Student: How can a helical binder cover a site where greasy and aromatic side chains lie among charged ones, without leaving polar groups buried and unpaired? The target is the phage terminase small subunit from Bacillota, possibly just one domain of it.

Its sequence is: MAKPTTSKAALKKNTIRDMKNLGVYKSEYDPLIDVYADLLSQYIRANKEFEQSGFQYETETAAGGTKKSAIVATLESLRKDILAYSDRLCLNPKAIQSVTTDTPKQSKLAQILSGS

The starting minibinder, 94 residues long, is: SSDFPAKILAEKIKEFFRLADELGKAPPEERAELARKILIISEVLNLLIEDTLNSYQAKNKVKLSEEEKEDFRRAIQEKLDERVKKGVEELKKQ

Modelled complex:
Amino acid sequence: MAKPTTSKAALKKNTIRDMKNLGVYKSEYDPLIDVYADLLSQYIRANKEFEQSGFQYETETAAGGTKKSAIVATLESLRKDILAYSDRLCLNPKAIQSVTTDTPKQSKLAQILSGS
Amino acid sequence: SSDFPAKILAEKIKEFFRLADELGKAPPEERAELARKILIISEVLNLLIEDTLNSYQAKNKVKLSEEEKEDFRRAIQEKLDERVKKGVEELKKQ
């Protein structure tokens, strides 16, 4: 399957939809999901820019040496942030426990995770 | 040789497999949280697959064809899908 091309809006919408289908969406996650989707969209764009550069990992300095290209530095920073935010999304369900008002209903979605 | 994002990719694939296996054994109250973790890790894996392809091309000073890149993506995705399918099949036995 081809890698989806994705805007921030599409990434956010798909993440929220999948979480709702699984019964794990909380509106308190929206700021984290928003930042996460933004980082993913920036990463996809930065990877395309890196490919268009011919995968140049280093550039020459005026002194005749080399330094890491700006796009590689950007990619490394984005990956670090994406990993950190994915961990927070995986680790923080209990941080919003006090706002849960619904008794969890038995969800068809939880039983059909990979079938959806 | 060992590529920088390839090592992280391998570690996250192992984490995905553990979560998928846990899903297959999970009591009903744990299934939704495991499914959420699997979704999030899946998105991270898509990023790490692209990182690995780009790092390979940069390190070896080659440009992979779109077909070669898609073959790599498909091979990993098929393994991930197979493992989640196994977990879901185990759940249906409950």
């Amino acid at each position: 399957m081809a890698k989806p091309t994705t805007s921030k809006a599409a990434l956010k919408k798909n993440t929220i939809r999948d979480m709702k289908n699984l019964g794990v969406y909380k509106s308190e996650y929206d700021p984290l999901i928003d930042v996460y989707a933004d980082l993913l969209s920036q990463y996809i764009r930065a990877n395309k820019e890196f490919e268009q550069s011919g995968f140049q990992y280093e550039t020459e300095t005026a002194a005749g040496g080399t330094k890491k290209s700006a796009i590689v530095a950007t990619l490394e920073s984005l990956r670090k942030d994406i990993l950190a935010y994915s961990d927070r999304l995986c680790l923080n369900p209990k941080a919003i426990q006090s706002v849960t008002t619904d008794t969890p209903k038995q969800s068809k979605l939880a039983q059909i995770l990979s079938g959806s | 040789s060992s590529d920088f994002p390839a090592k992280i990719l391998a570690e996250k694939i192992k984490e995905f497999f553990r979560l998928a296996d846990e899903l297959g054994k999970a009591p009903p109250e744990e299934r939704a949280e495991l499914a959420r973790k699997i979704l999030i890790i899946s998105e991270v894996l898509n990023l790490l697959i692209e990182d690995t392809l780009n790092s390979y091309q940069a390190k070896n000073k080659v440009k992979l064809s779109e077909e070669e890149k898609e073959d790599f993506r498909r091979a990993i995705q098929e393994k991930l899908d197979e493992r989640v399918k196994k977990g879901v099949e185990e759940l249906k036995k409950q």

Tutor: We can weigh that by comparing each mutant with the baseline, the best design so far. All structures and all shifts in binding here come from computation, with no measurement to confirm them.

Student: What does I40S, in the binder's second helix, do?

Tutor: It ranks worse than the start, which remains the baseline. Serine removes most of a hydrophobic side chain, but neither design has a reliably placed complex, so I cannot point to a lost contact.

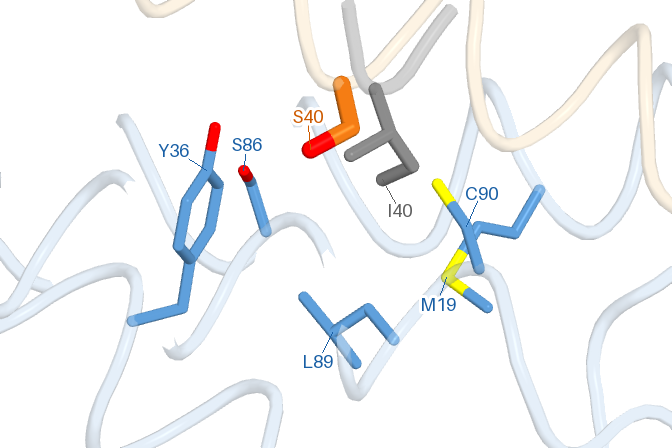
Binder mutation I40S, with the old side chain gray, the new one orange, and target M19, Y36, S86, L89 and C90 blue. Each close-up shows one of several predicted models, with close polar atoms joined by dashes; the text follows the consensus of the predictions, so the two can differ.

Student: And N54E, further along that helix?

Tutor: It comes out behind in the prediction and is dropped. A neutral amide becomes a longer acid, though with both poses uncertain, contacts offer no explanation.

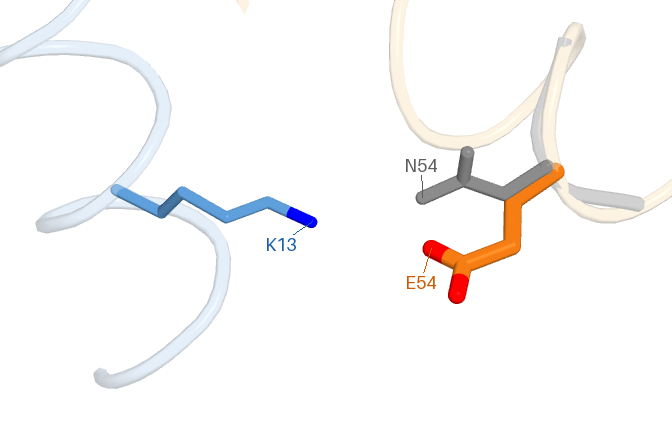
Binder N54E near target K13, with the old binder laid onto the new pose.

Student: What about R36V with L48R, both in helix 2?

Tutor: The pair ranks lower, so the start stays. One position loses a positive charge and the other gains one. The docking is again unresolved, and neither mutation can be blamed alone.

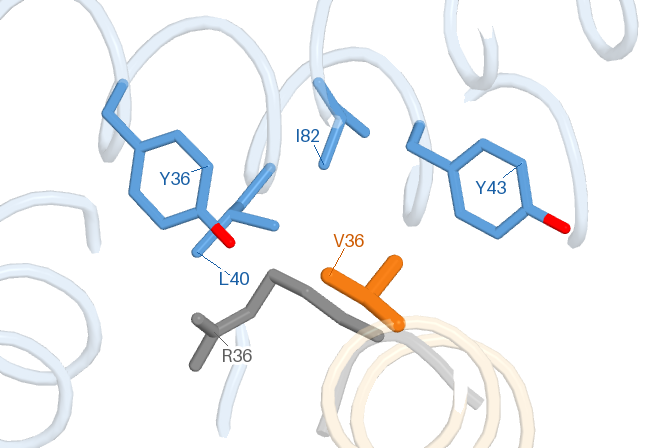
Binder R36V with target Y36, L40, Y43 and I82, the old binder laid onto the new pose.

Student: How does S55M, late in helix 2, fare?

Tutor: It is predicted to bind better and becomes the baseline. The serine design has no dependable pose, whereas M55 settles against target F50, Y57 and V72. A flexible, nonpolar side chain plausibly fills this aromatic patch better than a small hydroxyl can.

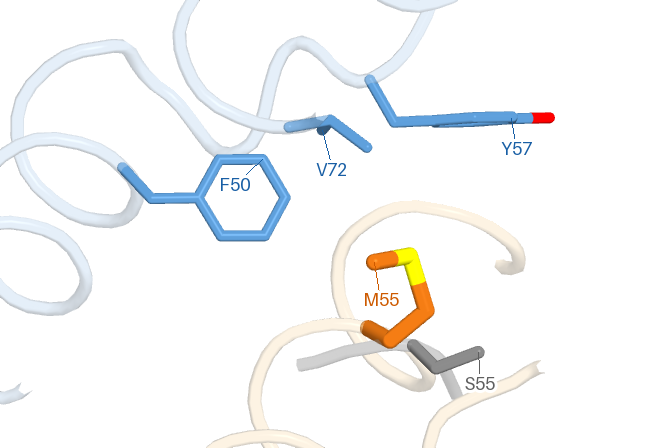
Binder S55M with target F50, Y57 and V72.

Student: Suppose G24A in helix 1 comes with Q57E in helix 2.

Tutor: That mutant ranks far worse and is set aside. In the baseline, binder G24 has no consistent partner and Q57 rests on target F55; afterward the pose is uncertain. A charge beside that ring may be unfavorable, or the added methyl may disturb the binder, but the effects cannot be separated.

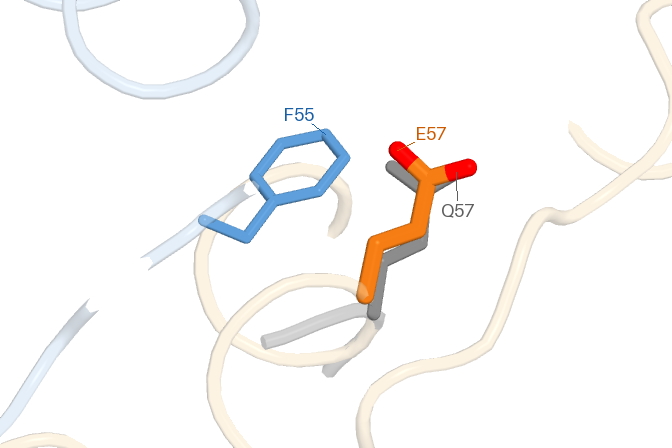
Binder Q57E near target F55, with the mutant laid onto the earlier design's pose.

Student: What about K37L and A58Y, both on helix 2?

Tutor: Together they are predicted to destabilize the complex greatly, and neither is kept. Binder K37 had lain against target C90, and A58 against target F50 and F55, but the mutant has no trustworthy placement. Tyrosine might crowd those rings, although the leucine could also contribute.

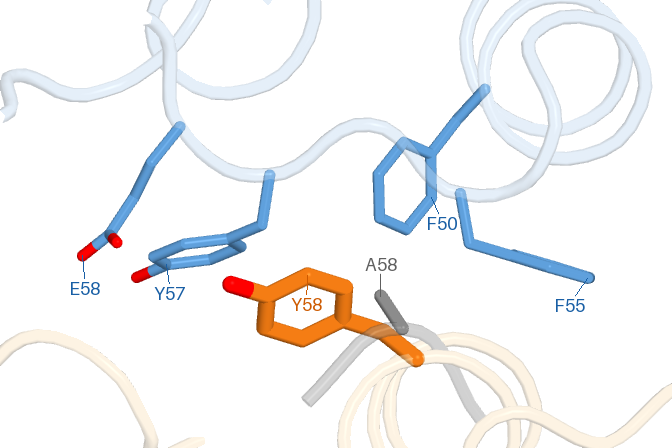
Binder A58Y with target F50, F55, Y57 and E58.

Student: And A32R, early in helix 2?

Tutor: It ranks about level, so alanine stays. A32 contacts target I96, while arginine only grazes target L22, G23 and V24. Its extra length seems to find no useful partner.

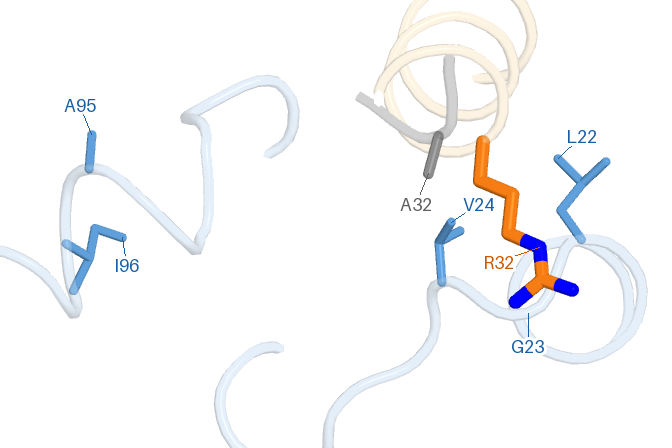
Binder A32R with target L22, G23, V24, A95 and I96.

Student: What happens with K37R?

Tutor: This one comes out ahead in the prediction and is carried forward. Both side chains lean on target C90, and arginine's broad, flat end may cover it better. Elsewhere, binder E43 gains contact with target T15, and binder K63 loses a salt bridge to target E51, so the cause need not be local.

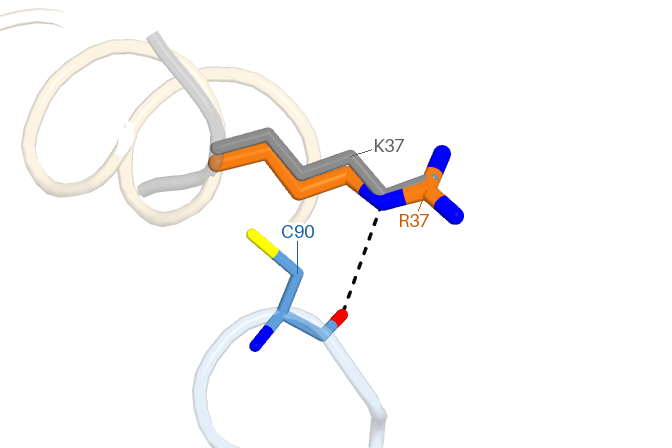
Binder K37R beside target C90.

Student: How about E43Q in helix 2 with D81K in helix 3?

Tutor: The pair is predicted to stabilize the complex, and both join the baseline. Binder E43 hydrogen-bonds to target T15 and Y36 but sits near the negative target D18. Glutamine keeps those bonds without the like charge. Binder D81 had no lasting contact, whereas K81 meets target S114. Binder R31, V84 and V88 also pick up target P104, A110 and Q106, respectively. Relieved repulsion and added packing are both plausible, and neither mutation is isolated.

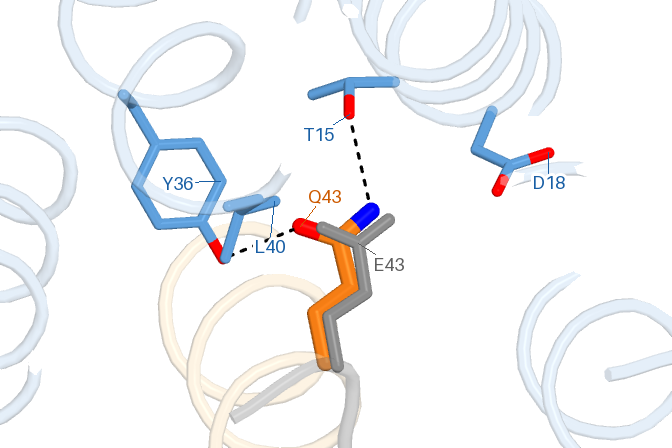
Binder E43Q with target T15, D18, Y36 and L40.

Student: What does L47V do in the middle of helix 2?

Tutor: The ranking hardly moves, and leucine is retained. L47 touches target L40, Y43, I44 and I82, while valine reaches only L40 and Y43. Small gains elsewhere, such as binder R36 against target C90, may compensate.

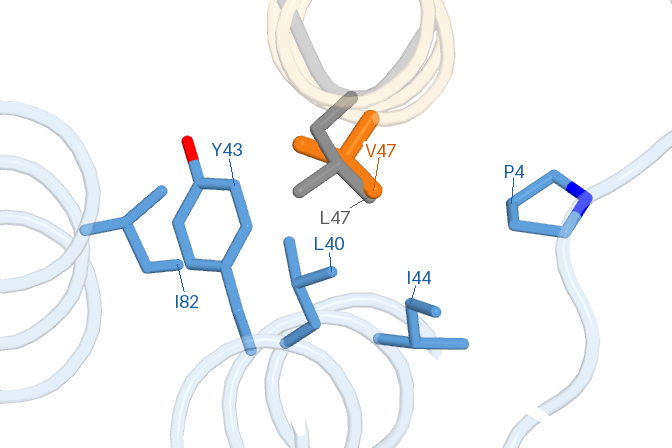
Binder L47V with target L40, Y43, I44 and I82.

Student: And R37W?

Tutor: It is predicted to bind far worse, so arginine stays. Tryptophan keeps the contact with target C90 and even adds a hydrogen bond to its backbone, so the contacts do not explain the drop. Perhaps a bulky, rigid ring fits poorly where a flexible chain can adapt.

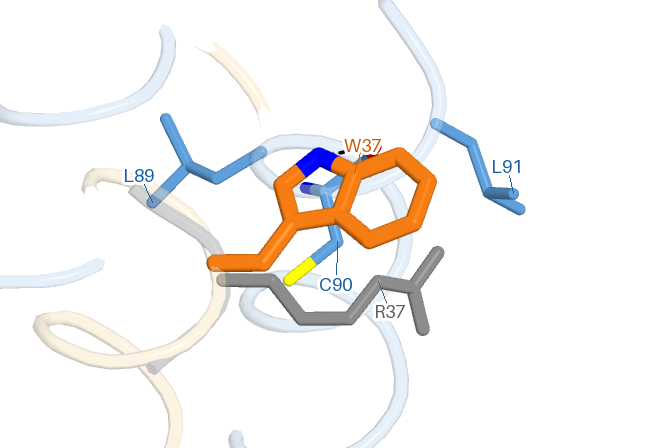
Binder R37W with target L89, C90 and L91.

Student: What comes of D51E, also in helix 2?

Tutor: It ranks higher and becomes the baseline. Either acid lies against target Y43, hydrogen-bonds to it and forms a salt bridge with target R79. The extra methylene may let these form more comfortably. Binder N54 also gains a hydrogen bond to the backbone of target N47, while binder K12 loses its salt bridge to target D87.

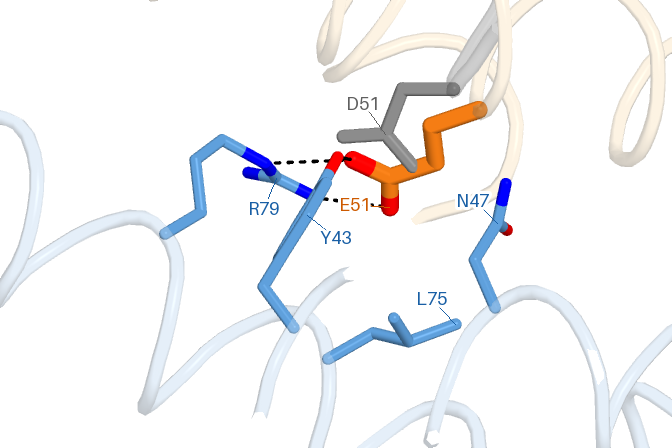
Binder D51E with target Y43, N47, L75 and R79.

Student: And E29N, near the beginning of helix 2?

Tutor: The prediction is essentially unchanged, as is the baseline. Neither side chain holds a contact with the target, which probably explains why removing the charge matters little.

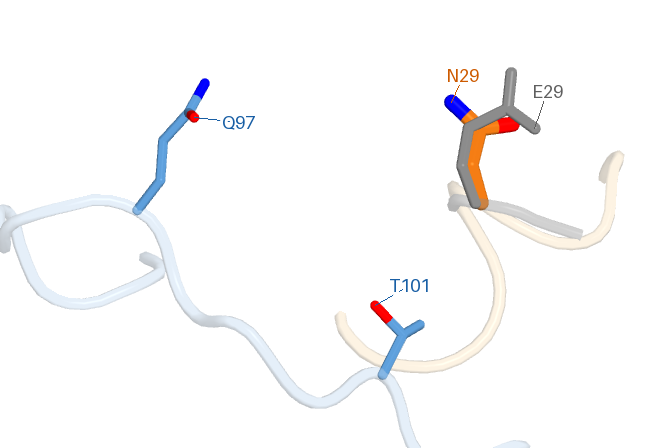
Binder E29N with target Q97 and T101.

Student: What if the binder takes E51S and Q57F together?

Tutor: It falls far behind in the prediction, and both are discarded. Serine still touches and hydrogen-bonds to target Y43, but the salt bridge to target R79 is gone. Binder F57 loses the contact glutamine made with target F55. The pose also shifts, taking binder I40 off target M19 and Y36. Losing the charge pair is a reasonable suspect, though either mutation could be responsible.

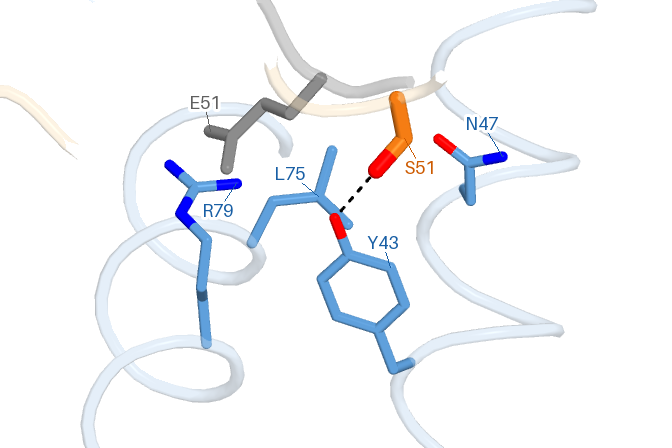
Binder E51S with target Y43, N47, L75 and R79.

Student: How does R37M compare?

Tutor: It ranks about even with arginine, which is kept. Methionine holds target C90 and adds target L91, and the salt bridge from binder K12 to target D87 returns. Positive charge therefore seems unnecessary at 37. With lysine behind arginine and tryptophan far behind, the particular shape of a flexible chain may count for more.

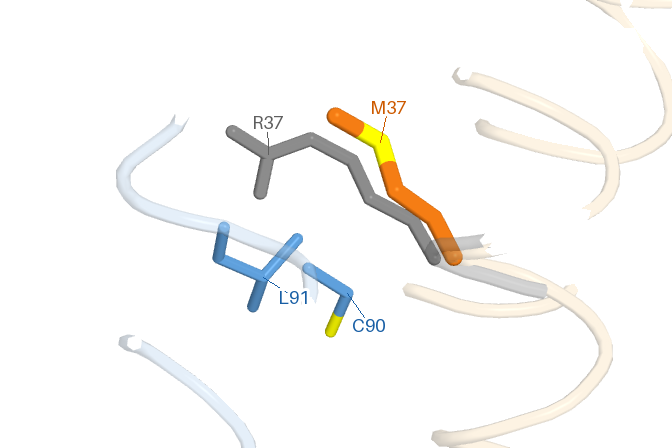
Binder R37M with target C90 and L91.

Student: What about L48A, midway along helix 2?

Tutor: That is predicted to destabilize the complex, so leucine remains. L48 lies against target R79, which alanine fails to reach. Binder I8 also loses that arginine, and binder I40 loses target Y36, despite some new contacts elsewhere. Leucine may support the hydrocarbon stem of the same arginine that pairs with binder E51.

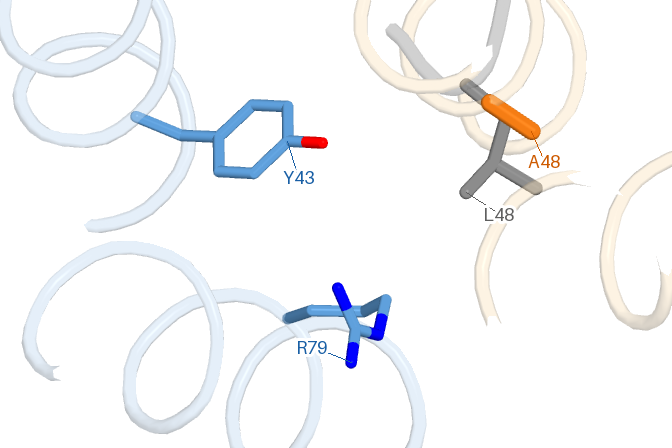
Binder L48A with target Y43 and R79.

Student: And L47V, now that the baseline carries D51E?

Tutor: Again it ranks much the same and is not adopted. This time both side chains contact target L40, Y43 and I44, suggesting that this patch accepts either branched hydrophobic residue.

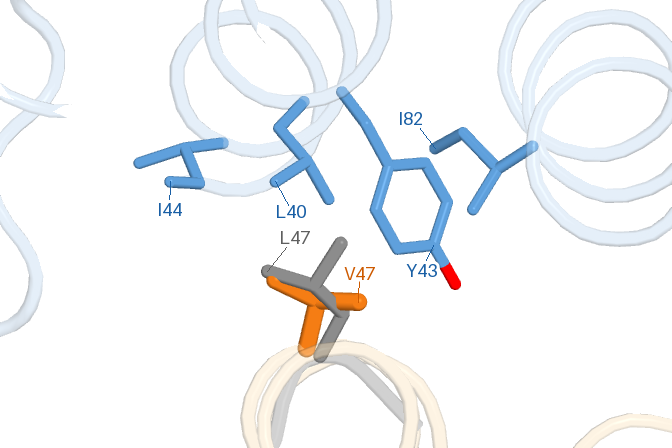
Binder L47V with target L40, Y43, I44 and I82.

Student: What do F4Y and F16I do in helix 1?

Tutor: They come out roughly level in the prediction, and the baseline holds. Either ring at binder position 4 only brushes target R79. Binder F16 touches target L113 and isoleucine does not, while binder I8 moves from target R79 to L83. These changes seem minor, unless their effects cancel.

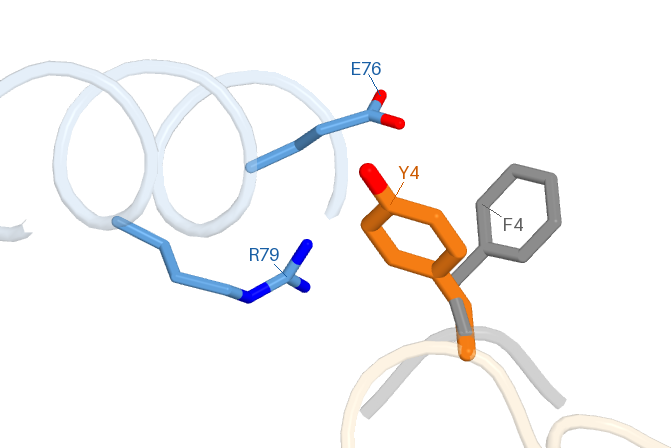
Binder F4Y with target E76 and R79.

Student: And R31I, early in helix 2?

Tutor: It is predicted to bind about as well, and arginine stays. Both residues rest on target P104, so that contact probably depends on hydrocarbon surface more than charge.

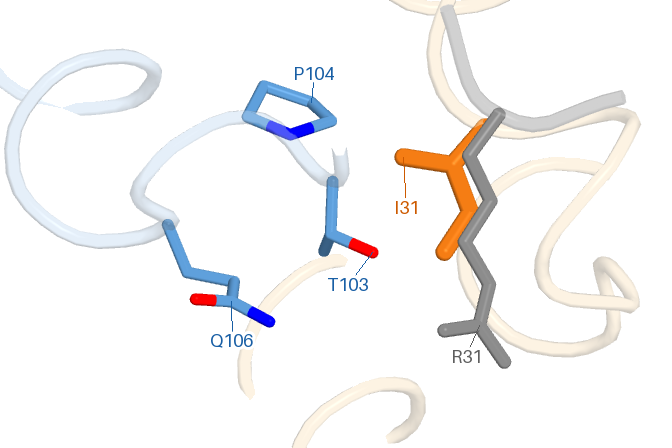
Binder R31I with target T103, P104 and Q106.

Student: Which design ranks best overall?

Tutor: The one carrying K37R, E43Q, D51E, S55M and D81K. It ranks far better than the start, and its interface is predicted with confidence.

Its sequence is: SSDFPAKILAEKIKEFFRLADELGKAPPEERAELARRILIISQVLNLLIEETLNMYQAKNKVKLSEEEKEDFRRAIQEKLKERVKKGVEELKKQ

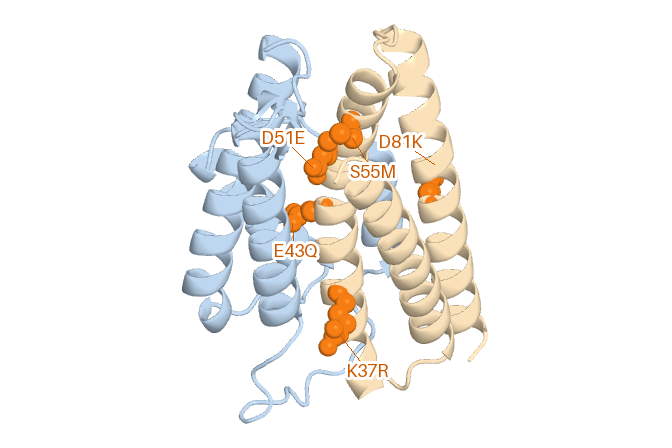
The whole final complex, with the target pale blue, the binder pale orange, and side chains that differ from the start as orange spheres.

Student: So what does this target want from a binder?

Tutor: The predictions favor an interface carried mainly by helix 2, with nonpolar side chains along its length. Binder L39 and I40 cover the region around target M19, leucine or valine at 47 meets target L40, Y43 and I44, and L48 reaches target R79. Binder M55 and A58 face the aromatic patch around target F50, and arginine or methionine at 37 suits target C90. Helix 3 adds V84, V88 and L91 against the target stretch from Q106 to L113.

Among polar positions, they favor glutamate at binder 51 for target Y43 and R79, and asparagine at 54, which hydrogen-bonds to target N47. Neutral Q43, near target D18, is favored in combination with binder K81.

They disfavor shrinking binder I40 to serine or L48 to alanine, and placing tryptophan at 37 or glutamate at 54. Tyrosine at 58, serine at 51 and replacements of Q57 also call for caution, though that evidence comes only from paired mutations.